Substitutions in a nanobody designed against a lipoprotein

The target is a lipoprotein, with the sequence: MGKSNHYIYSIIFLILLVLTGCGKKYTITPDLLPTAHVNQEYRQLIQISGGQVVDKNAELTTDIPEDLGITVKPENDLSRYNIIEIKGKPKYEGTYSISIYADFFGGGNNEIKKTYTLKVEK

The starting nanobody, numbered sequentially along its chain, is: QLQLVESGGGLVQAGGSLRLSCTASGSAKAMGWFRQGPGKEREFVAYIRWSKGPTIYADSVKGRFTISRDNAKNTLYLQMNSLKSEDTAVYYCAAVELGGINFSVWGKGTRVTVSS

Predicted structure:
């Protein structure tokens, strides 16, 4: 009998953890892109989680020069704009921007807006 | 051939305002402003989708700069308020062509000098 209050508090605590963890949250990772290096292979995935991106509304733009050797595109036809790949071997130094906009099926007014900096160093 | 022509640069005192314009010769997927200060790398300033869509700003200009467009005139604007000396730069208009993702079309730039 003396442990019944501990079980009740433990159950309430577990319920609170489940409730806080069950909420739908749209996220984009990573927070920051790792630095790239000239003439070294680079590959980074940007993942948008919490729902299916509405591809027709999605925006992906960058000021990376086409001759740098880095491409930015959806990783494949299944994940489309939920997974974006930054890949290649950059030929020279620079600092570039990659801008992403996404909204979601069933997401109401929720949206992701993110601008990444890609730094290329020696 | 999509072409971009900037105008509206000049000398302005700190705390002042200036409005840049960029006229495009045709349609683009998106347009933006970039800038390059003395001895610095080019940096992103602001982005706008040509049709309906979001605006995105660099953190350094949020609340001070406003990007907008007039689709009937094929013209992009950058309203710059509360100017600081660190805003001194050549400002470039840039565009993403239809079907692309890269800013592949660039204007020649317009110089903004903010004096104290």
């Amino acid at each position: 009998m003396g442990k019944s209050n501990h079980y009740i508090y433990s159950i309430i605590f577990l319920i609170l953890l489940v409730l806080t963890g069950c909420g739908k949250k749209y996220t984009i990772t990573p927070d920051l892109l790792p630095t790239a290096h000239v003439n070294q292979e680079y590959r980074q995935l940007i993942q948008i989680s919490g729902g299916q991106v509405v591809d027709k509304n999605a925006e992906l733009t960058t000021d990376i020069p086409e001759d740098l050797g880095i491409t930015v595109k959806p990783e494949n036809d299944l994940s489309r704009y939920n997974i974006i790949e930054i890949k290649g071997k950059p030929k020279y130094e620079g600092t570039y921007s990659i801008s992403i906009y996404a909204d979601f099926f069933g997401g109401g007014n929720n949206e992701i807006k993110k601008t990444y900096t890609l730094k290329v160093e020696k | 051939q999509l072409q971009l022509v900037e105008s509206g640069g000049g000398l302005v005192q700190a705390g002042g305002s200036l409005r840049l314009s960029c006229t495009a010769s045709g349609s683009a997927k998106a347009m933006g402003w970039f800038r390059q200060g003395p001895g610095k790398e080019r940096e992103f300033v602001a982005y706008i989708r040509w049709s309906k869509g979001p605006t995105i700003y660099a953190d350094s200009v949020k609340g001070r700069f406003t990007i907008s467009r007039d689709n009937a005139k094929n013209t992009l604007y950058l309203q710059m308020n509360s100017l600081k000396s660190e805003d001194t730069a050549v400002y470039y208009c840039a565009a993403v062509e239809l079907g692309g993702i890269n800013f592949s079309v660039w204007g020649k730039g317009t110089r903004v000098t903010v004096s104290s």

Every structure and every effect on binding described here comes from computation rather than from an experiment.

The first step, p.Asn102Trp in the binder's CDR3 loop, ranks worse than the starting design. A small polar amide gives way to a large aromatic ring system. Neither version can be placed reliably on the target, so there are no contacts to explain the difference. The starting design remains the running best.

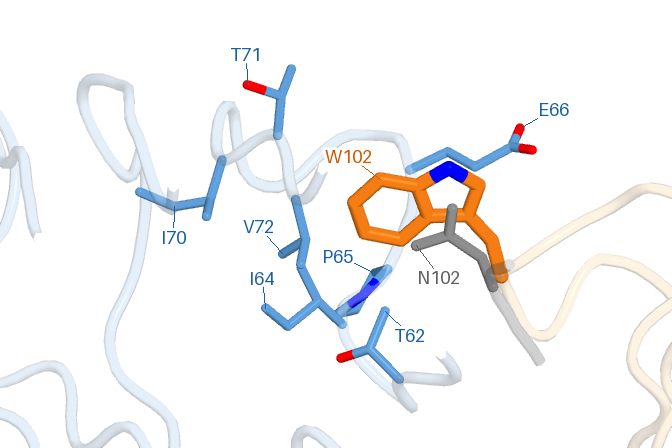
The p.Asn102Trp site, with the old side chain in gray, the new one in orange, and target residues including Thr62, Ile64 and Glu66 in blue. Here and below, any dashes link polar atoms that lie close in one sampled model; only those that persist from model to model count as bonds in the text.

Next, p.Ile56Tyr, at the far end of the binder's CDR2 region, scores below the starting design. It exchanges a branched aliphatic side chain for a longer, flat phenol. The binding mode is again uncertain before and after, so the cause is unknown, and Ile56 stays.

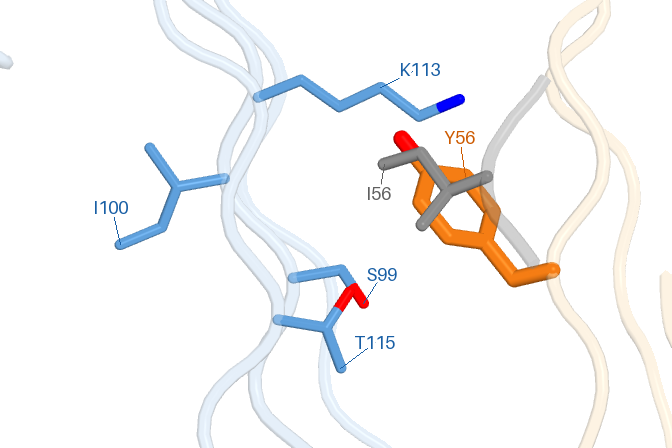
The p.Ile56Tyr site with target Ser99, Ile100, Lys113 and Thr115.

The substitution p.Tyr47Glu, where the binder's CDR2 region begins, gives a far better predicted binder. The nanobody now takes up a well-defined position, in which its Glu47 rests against target Thr61 and forms a hydrogen bond with it. A carboxylate is a good acceptor for a threonine hydroxyl, and the tyrosine ring may have been too bulky for this polar strand surface, although there is no dependable earlier model to check that against. This variant becomes the running best.

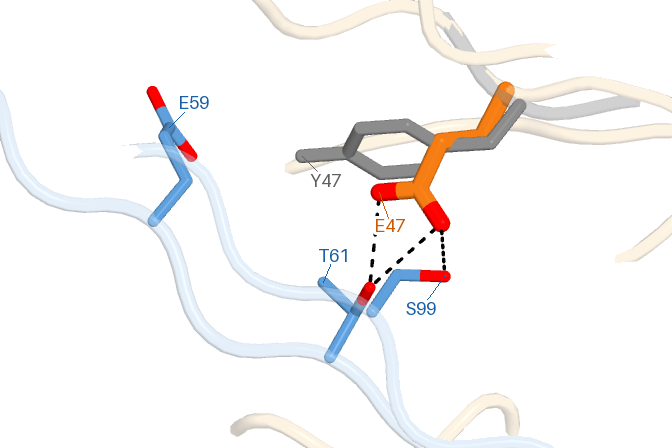
The p.Tyr47Glu site with target Glu59, Thr61 and Ser99.

On that background, p.Ile101Phe in CDR3 ranks worse. Binder Ile101 nestles against target Leu60, Thr62 and Val72, while its backbone hydrogen-bonds to the backbone of Thr62. Phenylalanine keeps that bond and the Leu60 contact, but its ring lies against target Lys73 and Pro74 instead of Thr62 and Val72. Binder Asn102 picks up a contact with Thr62, evidently without making up the difference. This largely nonpolar patch seems to suit a compact, branched side chain better than a ring, and Ile101 is kept.

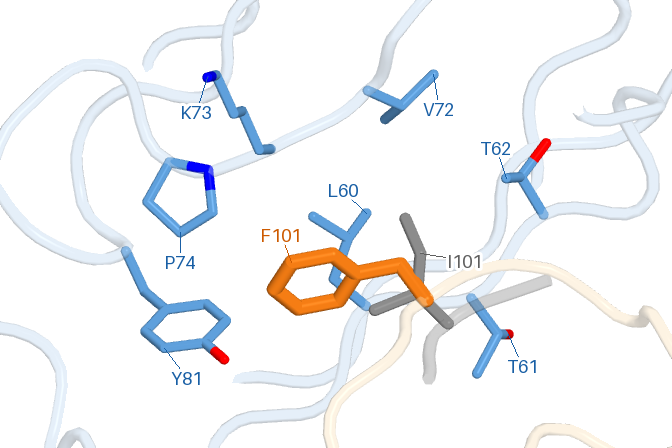
The p.Ile101Phe site with target residues including Leu60, Thr62, Val72, Lys73 and Pro74.

Near the start of CDR3, p.Val96His is predicted to diminish binding greatly. In the running best, binder Val96 sits against target Thr61, the same residue that binder Glu47 engages. With histidine, the complex no longer has a reliable arrangement. A plausible reading is that a larger, polar imidazole cannot fit where the small valine meets the target strand. The substitution is dropped.

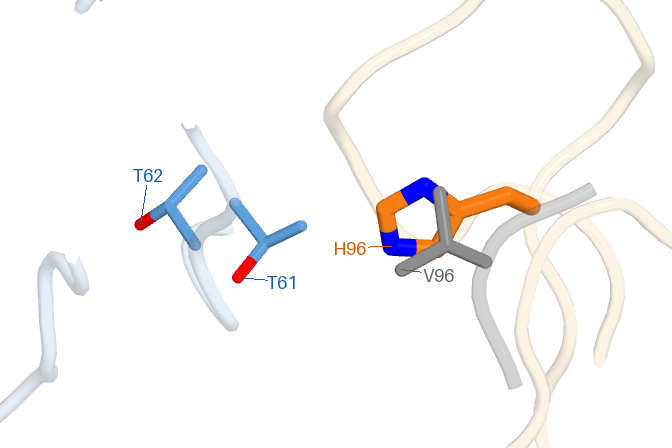
The p.Val96His site with target Thr61 and Thr62.

With p.Arg49Lys in CDR2, the design ranks about level with the running best. Binder Arg49 lies against target Glu59. Lysine keeps this contact and is modelled with a salt bridge to Glu59 and a hydrogen bond to target Thr61. Either long, positive side chain appears acceptable beside the acidic residue, and extra polar bonds in a model need not bring a better rank. Arg49 is retained.

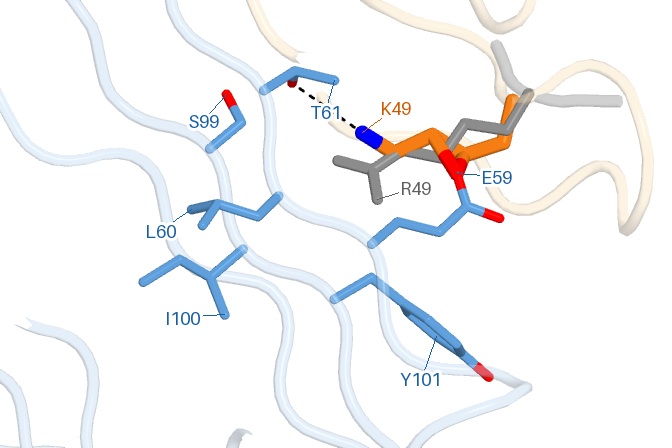
The p.Arg49Lys site with target residues including Glu59 and Thr61.

Also in CDR2, p.Pro54Arg scores above the running best. Binder Pro54 touches only target Tyr101. Arginine still lies against that tyrosine, but also hydrogen-bonds to it and forms a salt bridge with target Glu59. The gain probably reflects a side chain that can serve an aromatic and an acidic neighbour at once, through its long stem and flat, charged tip. Arg54 is carried forward alongside Glu47.

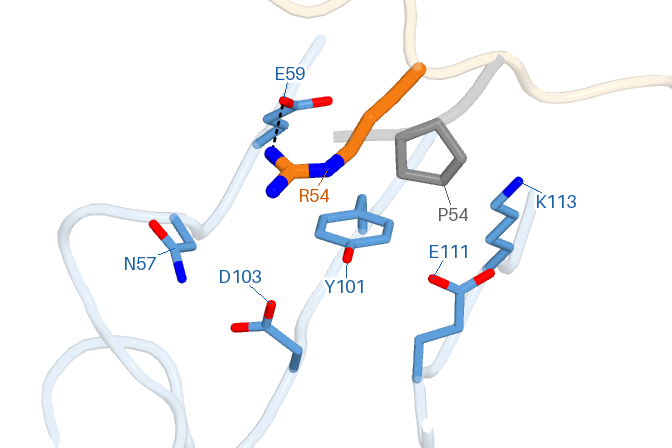
The p.Pro54Arg site with target residues including Glu59 and Tyr101.

The charge reversal p.Lys52Glu, in the same loop, leaves predicted binding essentially unchanged. Binder Lys52 only grazes target Lys56, Asn57 and Glu59, and glutamate finds no lasting partner. Elsewhere, binder Glu47 comes close to the like charge of target Glu59, and binder Glu41 loses a salt bridge to target Lys119. Indifference to the sign of the charge fits a position at the rim of the interface. The running best does not change.

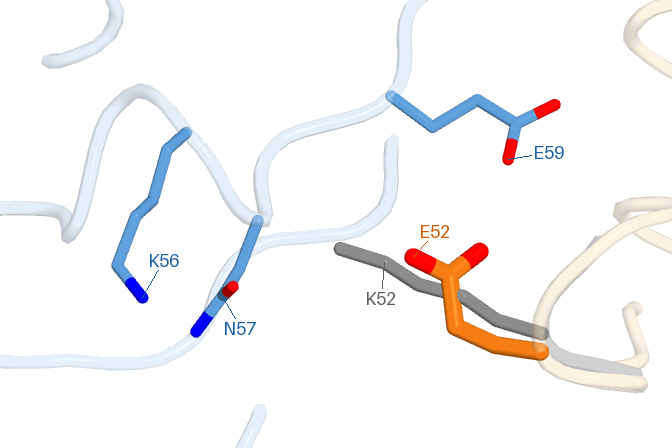
The p.Lys52Glu site with target Lys56, Asn57 and Glu59.

The step p.Arg54Lys yields a poorer predicted binder. Lysine stays against target Tyr101, but loses arginine's hydrogen bond to it and forms its salt bridge with target Glu111 instead of Glu59. Binder Glu47 again sits near the negative charge of Glu59, while binder Arg49 and Lys52 gain hydrogen bonds to target Asn57, the former to its backbone. Positive charge alone is apparently not what position 54 needs, and Arg54 stays.

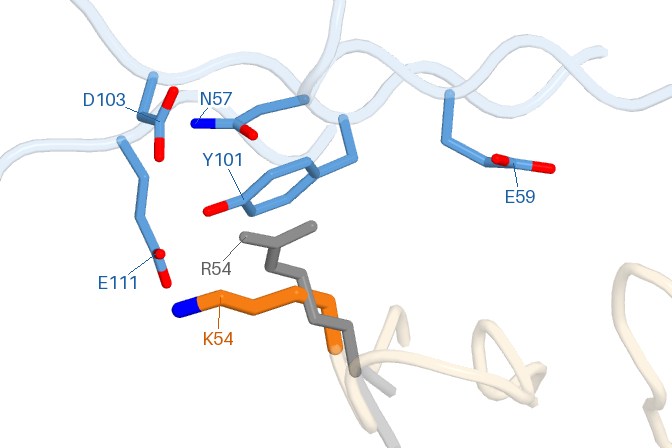
The p.Arg54Lys site with target residues including Glu59, Tyr101 and Glu111.

Back at position 52, p.Lys52Thr is predicted to boost binding. Where lysine brushes target Lys56, Asn57 and Glu59, threonine brushes only Glu59, and the salt bridge from binder Glu41 to target Lys119 is lost. These contacts do not explain the gain. Since neither lysine nor glutamate does as well, a short, neutral side chain may simply suit this part of the loop. Thr52 joins Glu47 and Arg54 in the running best.

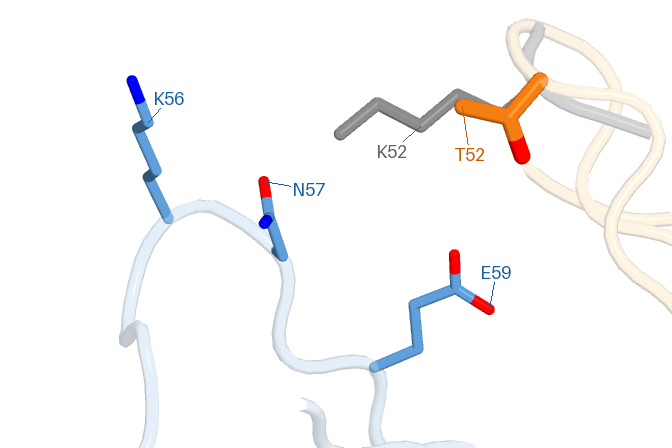
The p.Lys52Thr site with target Lys56, Asn57 and Glu59.

In CDR3, p.Asn102Gly ranks worse than this running best. Binder Asn102 hydrogen-bonds to the backbone of target Ile64 and leans on target Glu66, whereas glycine makes only a glancing contact with target Thr62. Removing the amide probably costs the binder a hold on this target loop, and glycine may also make CDR3 more flexible. Asn102 is kept.

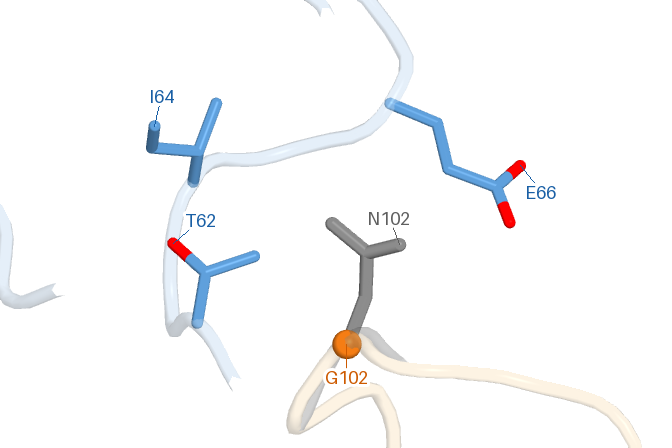
The p.Asn102Gly site with target Thr62, Ile64 and Glu66.

The variant carrying p.Arg54Ser scores below the running best. Arginine's salt bridge to target Glu59 and hydrogen bond to target Tyr101 both disappear, and serine scarcely reaches Tyr101 or target Lys113. Binder Glu41 regains its salt bridge with target Lys119, and binder Arg49 bonds to the backbone of target Asn57, but these do not compensate. Serine is probably too small to cover the tyrosine, and it is not carried forward.

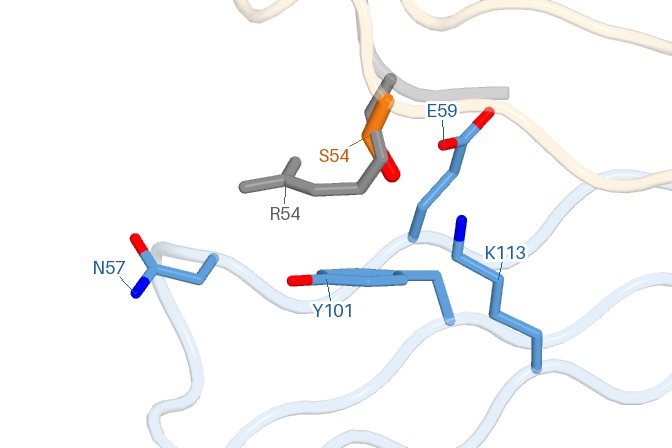
The p.Arg54Ser site with target Asn57, Glu59, Tyr101 and Lys113.

Next, p.Ile101Ala is predicted to diminish binding. The main-chain hydrogen bond to target Thr62 survives, but a methyl group cannot reproduce isoleucine's contacts with target Leu60, Thr62 and Val72. Binder Asn102 also loses touch with target Glu66, while binder Glu41 gains a contact with target Thr95. Taken with the phenylalanine result, this suggests a patch that needs filling by a side chain of the matching size and shape. Ile101 remains.

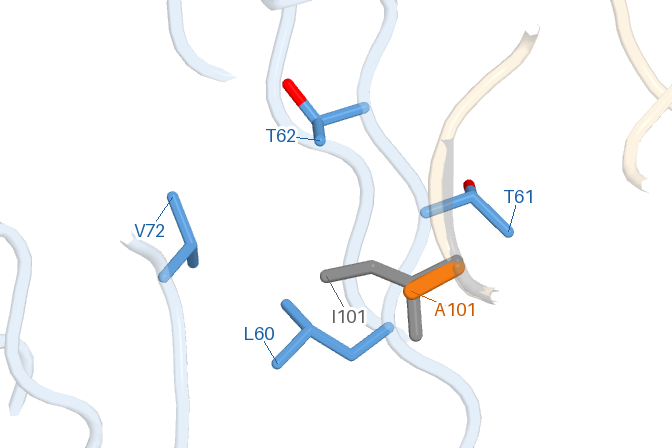
The p.Ile101Ala site with target Leu60, Thr61, Thr62 and Val72.

The substitution p.Arg54Val ranks about the same as the running best. Valine rests on target Tyr101 with neither of arginine's polar bonds, and binder Arg49 gains a hydrogen bond to the backbone of target Ala58. The salt bridge from position 54 to target Glu59 therefore looks dispensable. How well a side chain fits against Tyr101 may matter more, although proline and lysine also touch that ring and rank below arginine, so the contacts give only part of the answer. Arg54 is retained.

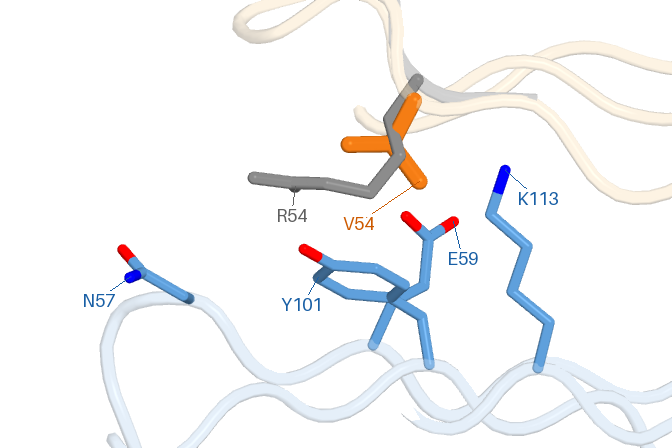
The p.Arg54Val site with target Asn57, Glu59, Tyr101 and Lys113.

With p.Phe103Trp in CDR3, the nanobody is a poorer predicted binder. Binder Phe103 pairs its backbone with that of target Thr62 and lies against target Asp63. Tryptophan keeps both interactions and spreads onto target Thr61 and Thr62, but binder Asn102 loses its contact with target Glu66, and binder Trp106 loses its contact with Asp63. The larger ring seems to gain surface at its neighbours' expense, and Phe103 stays.

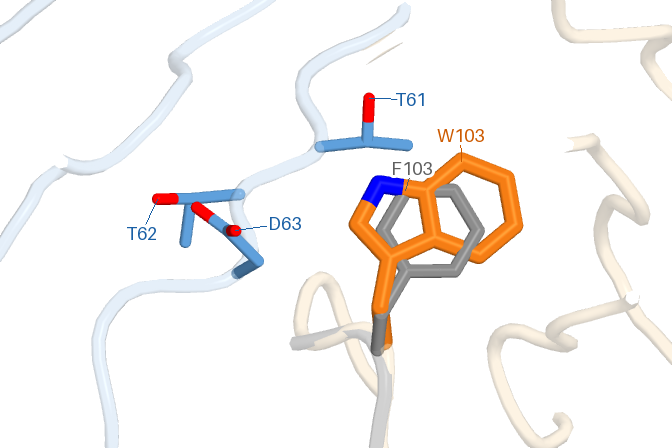
The p.Phe103Trp site with target Thr61, Thr62 and Asp63.

The step p.Asn102Asp scores far below the running best. The variant cannot be positioned on the target with any certainty, so an explanation has to be inferred from asparagine's contacts. Aspartate has nearly the same shape, but its side chain cannot donate a hydrogen bond to the backbone of target Ile64, and it would put a negative charge beside target Glu66. That repulsion could be why it fares worse than glycine, which merely removes the side chain. Asn102 is again kept.

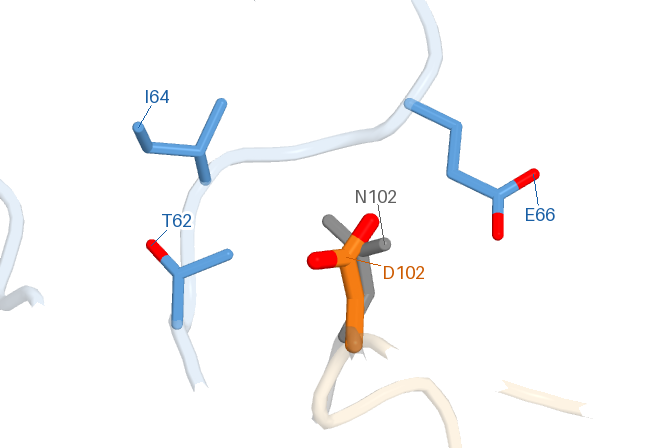
The p.Asn102Asp variant laid onto the running best's pose, with target Thr62, Ile64 and Glu66.

At the neighbouring position, p.Phe103Val ranks far worse. Phenylalanine contacts target Asp63 and shares a backbone hydrogen bond with target Thr62, whereas the valine variant has no trustworthy binding mode. Valine could in principle make the same backbone bond, so the loss probably traces to the side chain, which is much shorter and branches close to the main chain. The running best is unchanged.

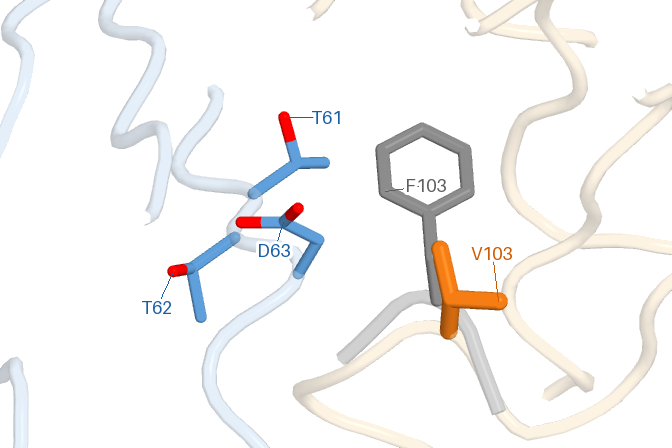
The p.Phe103Val variant laid onto the running best's pose, with target Thr61, Thr62 and Asp63.

The substitution p.Phe103Leu gives a far poorer predicted binder. Leucine is closer to phenylalanine in size and similarly hydrophobic, yet it too leaves the complex ill-defined, so the fate of the contacts with target Thr62 and Asp63 cannot be read. Both aliphatic replacements cost more than tryptophan does, which suggests that a flat aromatic ring matters here, with phenylalanine the better-fitting size. Phe103 is retained.

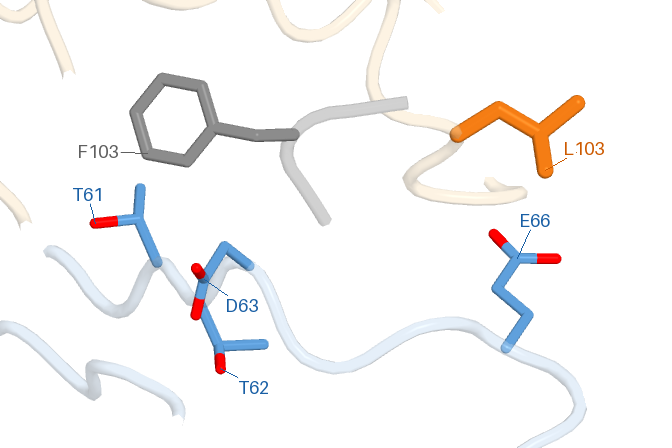
The p.Phe103Leu variant laid onto the running best's pose, with target Thr61, Thr62, Asp63 and Glu66.

The best design overall combines p.Tyr47Glu, p.Lys52Thr and p.Pro54Arg. It ranks far better than the start and has a confidently predicted interface. Its sequence is: QLQLVESGGGLVQAGGSLRLSCTASGSAKAMGWFRQGPGKEREFVAEIRWSTGRTIYADSVKGRFTISRDNAKNTLYLQMNSLKSEDTAVYYCAAVELGGINFSVWGKGTRVTVSS

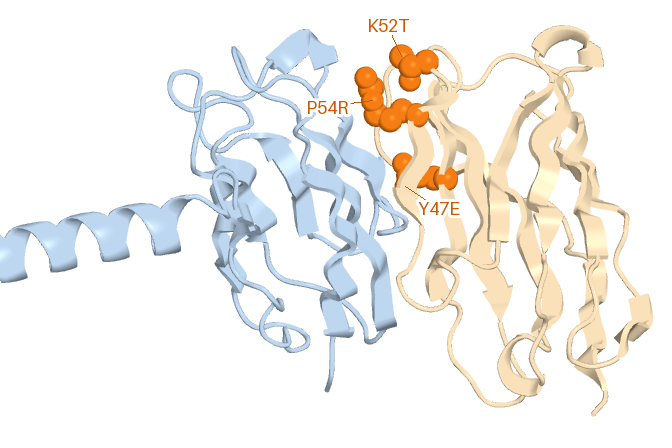
The whole final complex, with the target in pale blue, the binder in pale orange, and the side chains that differ from the start as orange spheres.

The predictions favor a binder whose CDR3 runs along the target from Leu60 to Glu66, with binder residues 101 and 103 both hydrogen-bonded, backbone to backbone, to target Thr62. Around that pairing, they prefer a medium-sized, branched isoleucine at 101 for target Leu60, Thr62 and Val72, a neutral amide at 102 for the backbone of target Ile64, and a phenyl ring at 103 against target Asp63. Target Thr61 is best met by a small valine at binder position 96 and by glutamate at 47, which brings the largest predicted gain and in the final model also bonds to target Ser99.

In CDR2, the predictions favor arginine or valine at 54 against target Tyr101, accept arginine or lysine at 49 beside target Glu59, and prefer threonine at the peripheral position 52. Other modelled contacts surround this core. Binder Phe34 and Trp106 touch target Asp63, and binder Arg42 forms a salt bridge with it. Binder Glu41 hydrogen-bonds to target Thr95, binder Phe44 covers target Ser97 and Thr115, and binder Thr55 and Ile56 meet target Lys113.

The changes to avoid most, by these predictions, are histidine at binder position 96, a negative charge at 102, an aliphatic side chain at 103 and a return to tyrosine at 47. Smaller penalties follow from shrinking or enlarging Ile101, removing the side chain of Asn102, enlarging Phe103, or placing lysine, serine or proline at 54.